# Designing a nanobody against an actinomycete acyl carrier protein

The target was a type II acyl carrier protein from Actinomycetes, one of the small proteins that hold growing acyl chains during biosynthesis.

Target sequence: MTQAPLDVRAQTARLVVEVVTEILPGVDPQLIGGKRHLKDLGADSVDRVEIIAALLDRTRVDAPMSDFSDLPDIDSLIDFLSGAPR

Starting nanobody (VHH): EVQLVESGGGLVQPGGSLRLSCAASGRTSSIQLMGWFRQAPGQEREFVALIYISSGSTDYSDSAKGRFTISRDNAKNTVYLQMNSLKPEDTGVYFCAAFVSDGRFKFYWGQGTQVTVSS

Predicted structure:
Amino acid sequence: MTQAPLDVRAQTARLVVEVVTEILPGVDPQLIGGKRHLKDLGADSVDRVEIIAALLDRTRVDAPMSDFSDLPDIDSLIDFLSGAPR
Amino acid sequence: EVQLVESGGGLVQPGGSLRLSCAASGRTSSIQLMGWFRQAPGQEREFVALIYISSGSTDYSDSAKGRFTISRDNAKNTVYLQMNSLKPEDTGVYFCAAFVSDGRFKFYWGQGTQVTVSS
């Protein structure tokens, strides 16, 4: 059993929580995940772009900002970042 | 710290063109992205275009694709937004933004320049 995909996803999830709490400091970190959208946490469109830009910077994922516009929830965001080529 | 100054806004007829400029000053060596956002009356500020400083790669909103071009000059920390085929729905205040990799995750913002597209 390989742990590499699970470790990468777990690391990515922690990074998403870190970035979101830095940009939205009033959000409970336990709410950052699952089937919630960033807008459900109070992120306006500027907050969401800032979050995505910071995550792309931190993960080194080579993807345009527009690839993120149709992601329905935070689980999808984590999956995309953890599975994308670097 | 980074300061951004926009210029080039104005009144233009539908179908016309404008070129916006954004000059960055201060600790500009840490800027990774620069871009343009806009805000129409009664609306949230929305993404228009951005450019990655090191690679020169660009990204555009759906409303900007094919009509707007972001670029940077060779000499300075200045980016441009060439806006062609302007429509009344492009009216708004256009803000320059810069993302800095110094441990912060917030954009630095200019004060905005008004673009009005009206016959």
């Amino acid at each position: 059993m390989t742990q590499a995909p699970l470790d990468v996803r777990a690391q990515t999830a922690r990074l998403v929580v870190e970035v979101v709490t830095e940009i939205l400091p009033g959000v409970d970190p336990q709410l950052i995940g699952g089937k919630r959208h960033l807008k459900d946490l109070g992120a306006d469109s500027v907050d969401r772009v800032e979050i995505i830009a910071a995550l792309l910077d931190r993960t080194r994922v080579d993807a345009p900002m527009s690839d993120f516009s149709d992601l329905p929830d935070i689980d999808s965001l984590i999956d995309f970042l953890s599975g994308a080529p670097r | 710290e980074v300061q951004l100054v926009e210029s080039g806004g104005g009144l233009v007829q539908p179908g016309g063109s404008l070129r916006l400029s954004c000059a960055a000053s201060g600790r500009t060596s840490s800027i990774q992205l620069m871009g343009w956002f806009r805000q129409a009356p009664g609306q949230e500020r929305e993404f228009v275009a951005l450019i990655y400083i090191s690679s020169g790669s660009t990204d555009y909103s759906d409303s900007a694709k094919g009509r707007f071009t972001i670029s940077r000059d060779n000499a300075k920390n200045t980016v441009y937004l060439q806006m062609n085929s302007l429509k009344p729905e492009d009216t708004g205040v256009y803000f320059c933004a810069a993302f800095v990799s110094d441990g912060r995750f917030k954009f630095y913002w200019g004060q905005g320049t008004q673009v009005t597209v009206s016959s």

The site was mostly helical, taking in target residues between Leu15 and Ile23, between Asp44 and Arg58, and from Ala63 to Ser66. Numbering runs sequentially along each chain and follows no antibody scheme. All structures and binding outcomes here were computed, with no affinity measurements behind them. Each step was made on, and compared with, the best design so far, called the parent sequence.

## 1. L50Y and F99L

L50Y with F99L was predicted to be unfavorable for binding. In the parent sequence, CDR2 Leu50 lay against target Met65, and CDR3 Phe99 covered target Ala53, Ala54 and Asp57. The variant could not be placed reliably on the target, so neither substitution could be singled out. Both were dropped.

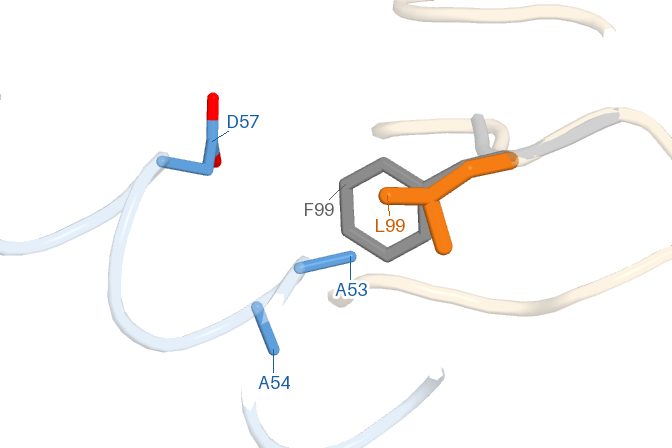
F99L laid onto the earlier design's pose near Ala53, Ala54 and Asp57, with the old side chain gray, the new one orange and target residues blue. Only one of the repeated predictions is pictured each time, with dashes for its possible hydrogen bonds; only those that persist from model to model count as bonds in the text.

## 2. Q32F

Q32F likely made a better binder than the parent sequence. In CDR1, Gln32 had hydrogen-bonded to target Asp57, whereas Phe32 rested against both Leu56 and Asp57. Covering this surface with a nonpolar ring apparently outweighed losing that bond and the contact between binder Phe107 and target Ala53. Q32F was carried forward.

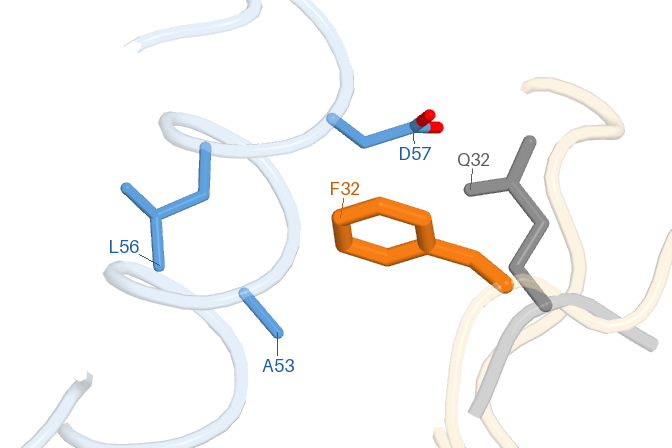
Q32F beside target Ala53, Leu56 and Asp57.

## 3. F105Y and K106R

With F105Y and K106R in CDR3, the modelled grip on the target was tighter than before. Tyr105 kept the phenylalanine's contacts with target Val19, Glu22, Ile23 and Ala54, and added a hydrogen bond to Arg58. Lys106 had formed a salt bridge with target Glu50. Arg106, with its broader charged group, paired with both Asp47 and Glu50, lay against Ile23 and hydrogen-bonded to its backbone. Either substitution could have contributed, and both were kept.

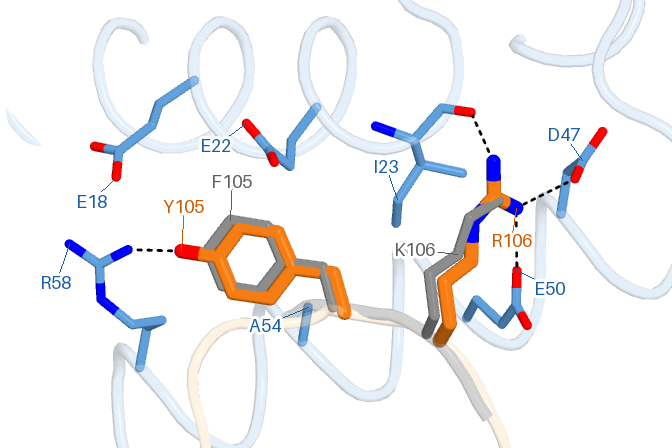
F105Y and K106R among target Glu18, Glu22, Ile23, Asp47, Glu50, Ala54 and Arg58.

## 4. Y105K

Predicted binding after Y105K was greatly reduced. Lys105 formed a salt bridge with target Glu22, but gave up the tyrosine's contacts with Val19 and Ile23. It also replaced the hydrogen bond to target Arg58 with a nearby positive charge, and the resulting repulsion may explain much of the drop. Tyr105 stayed.

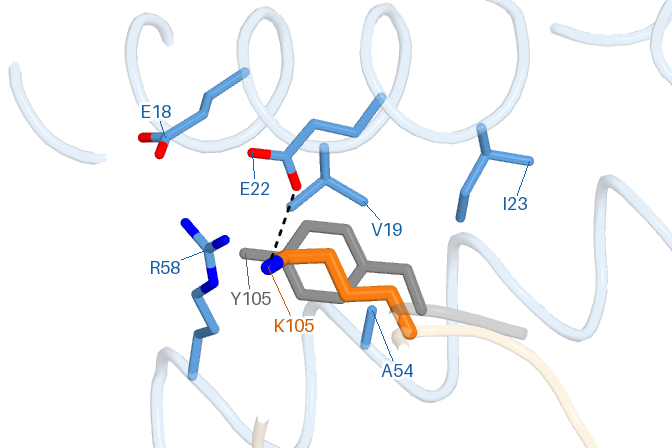
Y105K near target Glu18, Val19, Glu22, Ile23, Ala54 and Arg58.

## 5. D59S

When introduced into CDR2, D59S had little effect on predicted binding. Asp59 had touched target Pro64 and Met65 and hydrogen-bonded to Ser66 and the Met65 backbone. The shorter serine retained only the packing against Met65. New hydrogen bonds elsewhere may have compensated, linking the backbone of binder Phe47 to target Ser45, and binder Tyr52 to the target Ala63 backbone. The parent sequence was unchanged.

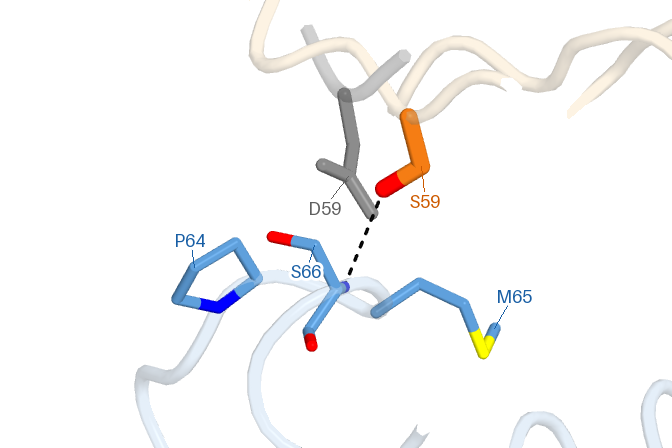
D59S beside target Pro64, Met65 and Ser66.

## 6. R106S

R106S was computed to be strongly unfavorable for binding. Serine is too short and lacks the charge to reproduce the arginine's salt bridges with target Asp47 and Glu50 or its reach to Ile23. The variant had no dependable binding pose, suggesting that Arg106 helped anchor CDR3. The arginine was retained.

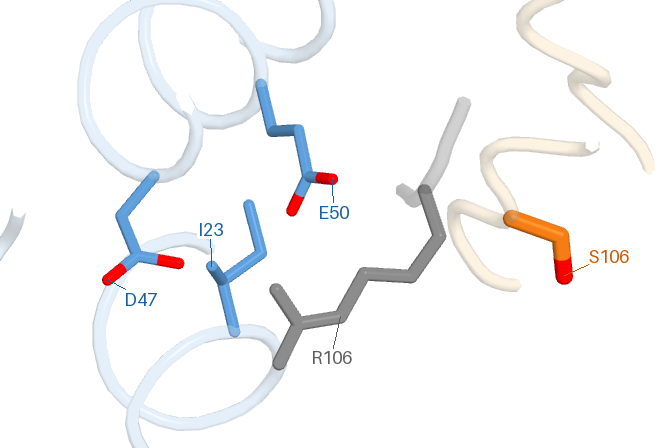
R106S near target Ile23, Asp47 and Glu50.

## 7. L50Y and F99I

L50Y with F99I likely made a much poorer binder than the parent sequence. Binder Leu50 had contacted target Met65, and Phe99 had covered Ala53 and Ala54. As in step 1, the model could not settle on a pose. The shared, bulkier Tyr50 was a possible cause, but both variants also removed the ring at position 99. Neither substitution was kept.

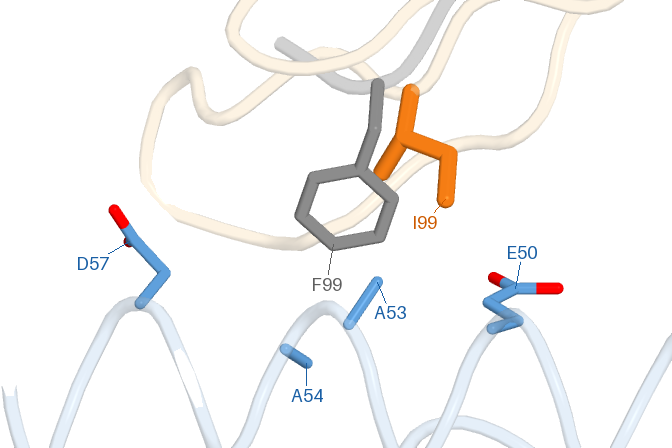
F99I near target Glu50, Ala53, Ala54 and Asp57.

## 8. F107H

The F107H variant's predicted grip was looser than before. In CDR3, Phe107 had lain against target Val49 and Glu50, with its backbone hydrogen-bonded to Glu50. His107 still touched and bonded to Glu50 but lost Val49, and binder Phe99 came away from Ala53 and Ala54. The smaller, polar ring probably covered this part of the helix less well, and it was rejected.

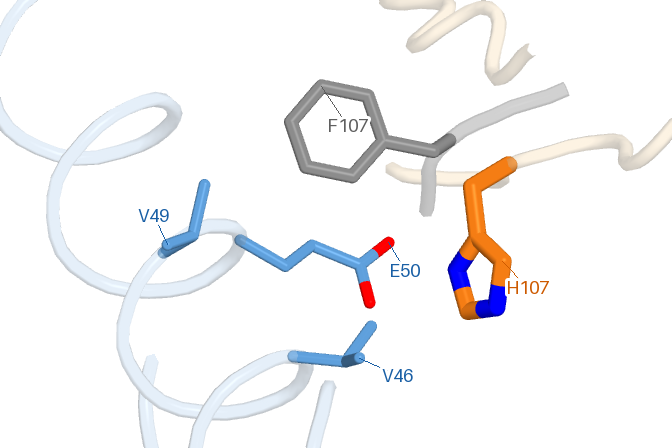
F107H beside target Val46, Val49 and Glu50.

## 9. Y105D

Binding after Y105D was, tentatively, predicted to be unchanged. Like lysine, aspartate lost the tyrosine's contacts with target Val19 and Ile23. Its charge was the reverse, however, giving a salt bridge with Arg58 and a like-charge approach to Glu22. The contrast with step 4 suggested that suiting Arg58 mattered more than suiting Glu22, and could offset the lost packing. Tyr105 remained.

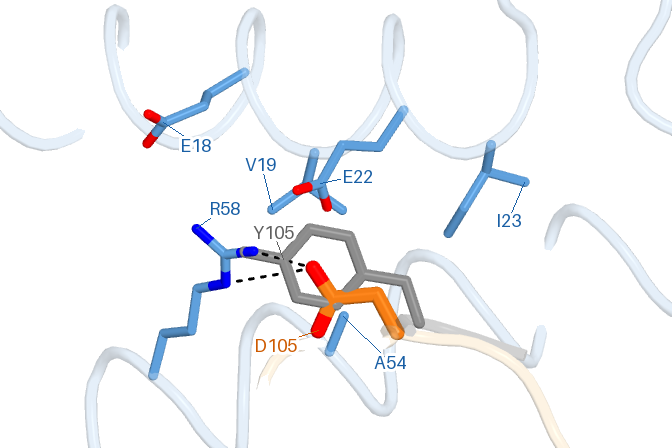
Y105D near target Glu18, Val19, Glu22, Ile23, Ala54 and Arg58.

## 10. S101I

When introduced into CDR3, S101I severely impaired modelled binding. The Ser101 hydroxyl had hydrogen-bonded to target Asp57, which isoleucine could only press against. Binder Phe32 also lost target Leu56, and Tyr105 lost Val19. A branched, nonpolar group beside the carboxylate may have both removed its partner and disturbed neighboring packing. Ser101 stayed.

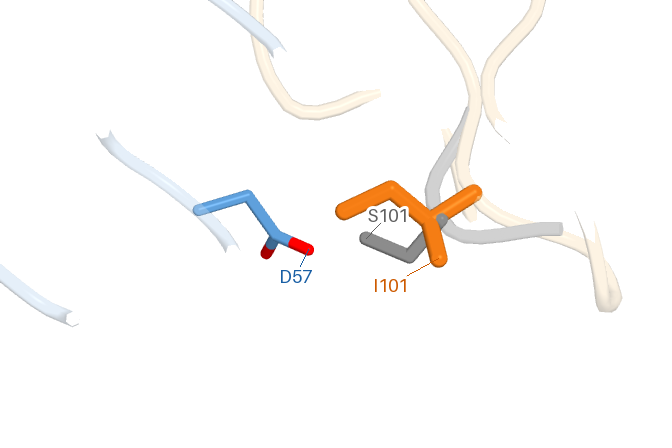
S101I beside target Asp57.

## 11. F107Y

F107Y was predicted to be highly unfavorable for binding. It added only a hydroxyl to the ring that lay on target Val49 and Glu50, yet the variant could not be positioned reliably. There may have been no room or bonding partner for that group. Together with F107H, this suggested a preference for a wholly nonpolar ring, and Phe107 was retained.

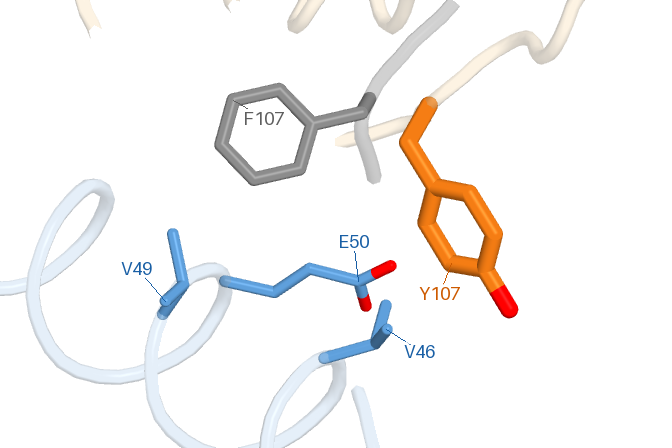
F107Y near target Val46, Val49 and Glu50.

## 12. Y52R and F99H

Y52R with F99H likely gave a better binder than the parent sequence. In CDR2, Tyr52 had rested on target Leu56, while Arg52 instead hydrogen-bonded to the Ala63 backbone. His99 preserved the phenylalanine's contacts with target Ala53 and Ala54 and added a hydrogen bond to Asp57, as suits a ring that is both flat and polar. Binder Tyr105 also gained contact with target Glu18, and Phe107 with Ala53. The credit could not be divided, and both substitutions were carried forward.

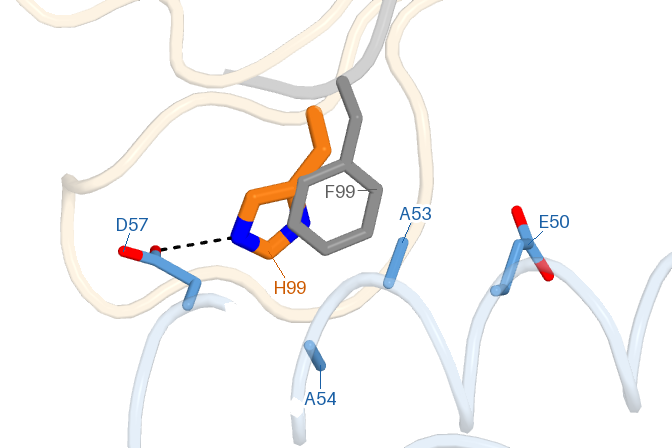
F99H beside target Glu50, Ala53, Ala54 and Asp57.

## 13. D102G

The D102G variant's computed grip was tighter than before. Asp102 in CDR3 had made no lasting contact, and Gly102 only grazed target Asp57, so direct contacts did not explain the gain. Binder Tyr105, however, gained packing against target Arg58 and a hydrogen bond from its own backbone to Glu22. Glycine may have let the loop settle, or helped by removing a negative charge near an acidic surface. D102G was kept.

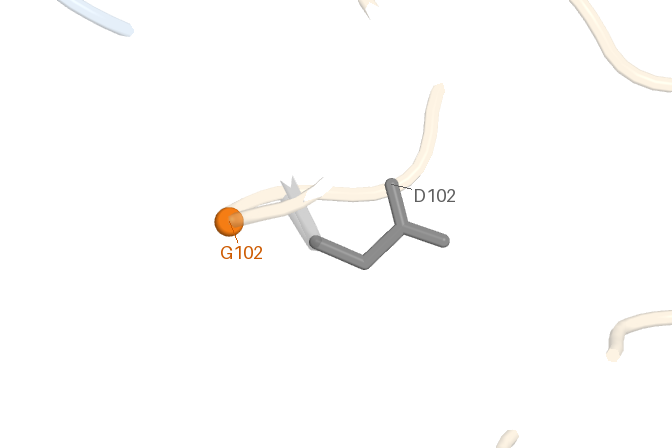
D102G, with no target residue close enough to be drawn.

## 14. H99I and S101R

Predicted binding after H99I and S101R was sharply reduced. His99 and Ser101 had both hydrogen-bonded to target Asp57. Ile99 left Ala54 and Asp57 for Glu50, while Arg101 formed a salt bridge with Asp57. Binder Phe32 also lost target Leu56, and Tyr105 lost its bond to Glu18. The new charge pair apparently could not make up for this rearrangement, and both substitutions were dropped.

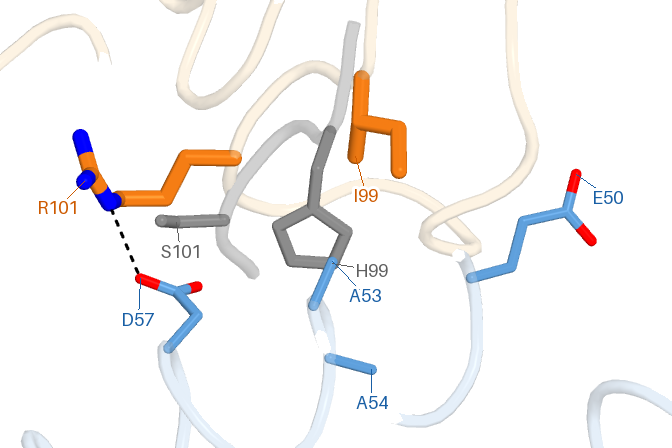
H99I and S101R near target Glu50, Ala53, Ala54 and Asp57.

## 15. L33W

When introduced into CDR1, L33W made no appreciable difference to predicted binding. Leu33 had touched target Ala53. The larger tryptophan also reached Leu56 and Met65 and hydrogen-bonded to the Ala53 backbone. Neighboring binder Phe32 lost Leu56, though, so the rings may have competed for the same surface. Leu33 stayed.

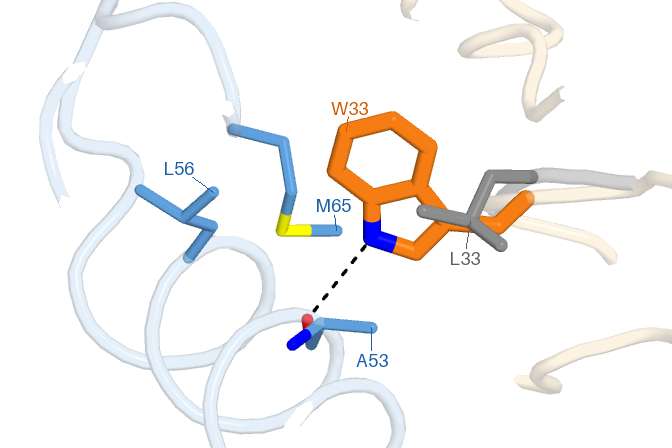
L33W beside target Ala53, Leu56 and Met65.

## 16. R52A and S101A

R52A with S101A was computed to be unfavorable for binding. Ala52 lost the arginine's hydrogen bond to the target Ala63 backbone and made no stable contact. Ala101, lacking the serine hydroxyl, only brushed target Asp57. The backbone of binder Gly102 bonded to Asp57 instead, but this apparently did not cover the combined losses. Neither alanine was kept.

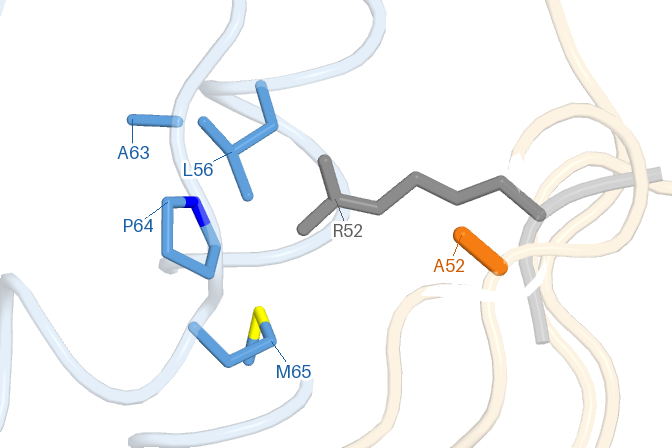
R52A near target Leu56, Ala63, Pro64 and Met65.

## 17. S101K and R106I

S101K with R106I likely made a poorer binder than the parent sequence. Lys101 lay against target Asp57 without the serine's hydrogen bond. Ile106 still touched target Ile23, but lost the arginine's bond to that backbone and its salt bridges with Asp47 and Glu50. Either loss could have lowered binding, and both substitutions were rejected.

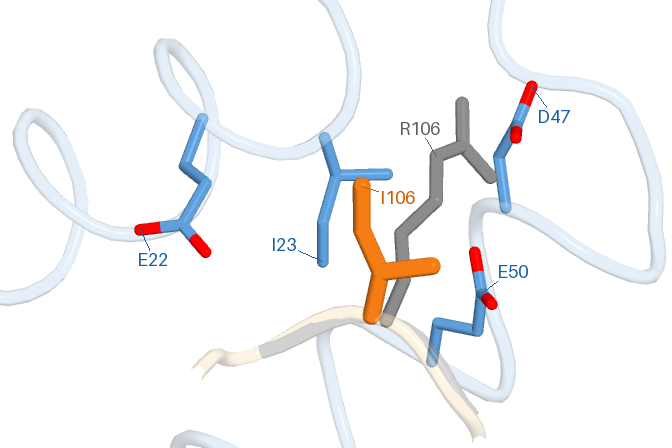
R106I near target Glu22, Ile23, Asp47 and Glu50.

## 18. R104S and Y105L

With R104S and Y105L, the modelled grip was looser than before. In CDR3, Arg104 had only skimmed target Glu22, and Ser104 made no persistent contact. Leu105 kept most of the tyrosine's packing, but lost contact with target Glu18 and the hydrogen bonds to Glu18, Glu22 and Arg58. Those losses were a plausible cause, although R104S was not tested separately. The parent sequence stood.

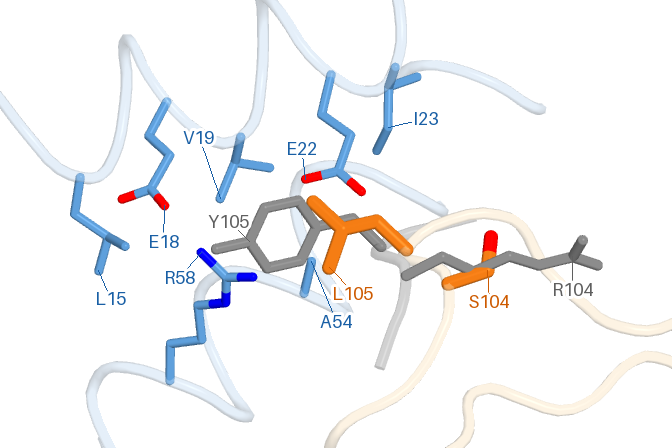
Y105L and R104S among target Leu15, Glu18, Val19, Glu22, Ile23, Ala54 and Arg58.

## The resulting design

The best design came from step 13 and carried Q32F, Y52R, F99H, D102G, F105Y and K106R. It was predicted to bind far better than the starting nanobody, with a confidently modelled interface.

Final sequence: EVQLVESGGGLVQPGGSLRLSCAASGRTSSIFLMGWFRQAPGQEREFVALIRISSGSTDYSDSAKGRFTISRDNAKNTVYLQMNSLKPEDTGVYFCAAHVSGGRYRFYWGQGTQVTVSS

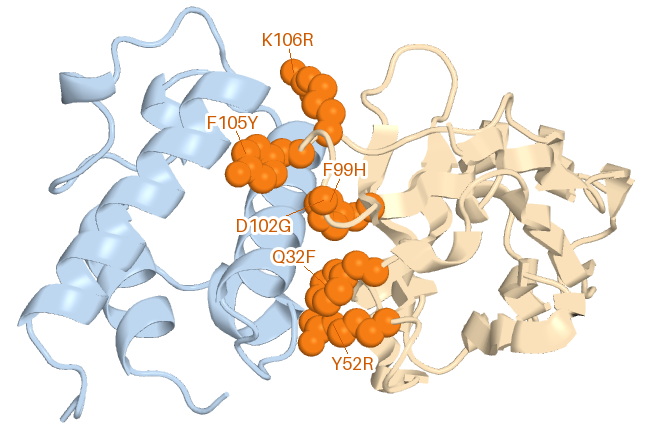
The final complex, with the target pale blue, the binder pale orange and side chains that differ from the start as orange spheres.

## What this target wants from a binder

The predictions favored an interface carried largely by CDR3. Binder Arg106 supplied a long, positive side chain for target Asp47 and Glu50, and Phe107 a nonpolar ring for Val49. Tyr105 covered target Val19, Ile23 and Ala54 while bonding to Glu18 and Arg58, although aspartate did about as well when tried there. Around target Asp57, the preferred arrangement was a small hydroxyl at binder position 101, histidine at 99 and a flexible glycine at 102.

Outside CDR3, the models favored binder Phe32 against target Leu56, and Arg52 reaching the Ala63 backbone, though Arg52 and His99 were only introduced together. Binder Leu50 and Asp59 met target Met65, with serine tolerated at 59. Framework Phe37, Arg45 and Trp109, never varied, covered target Val46.

The predictions argued against lysine at binder position 105 beside target Arg58, against replacing Arg106 with an uncharged residue, against polar rings at 107 and against isoleucine at 101. Tyrosine at 50 and aliphatic residues at 99 also fared poorly, but only in paired substitutions, so their individual costs remained uncertain.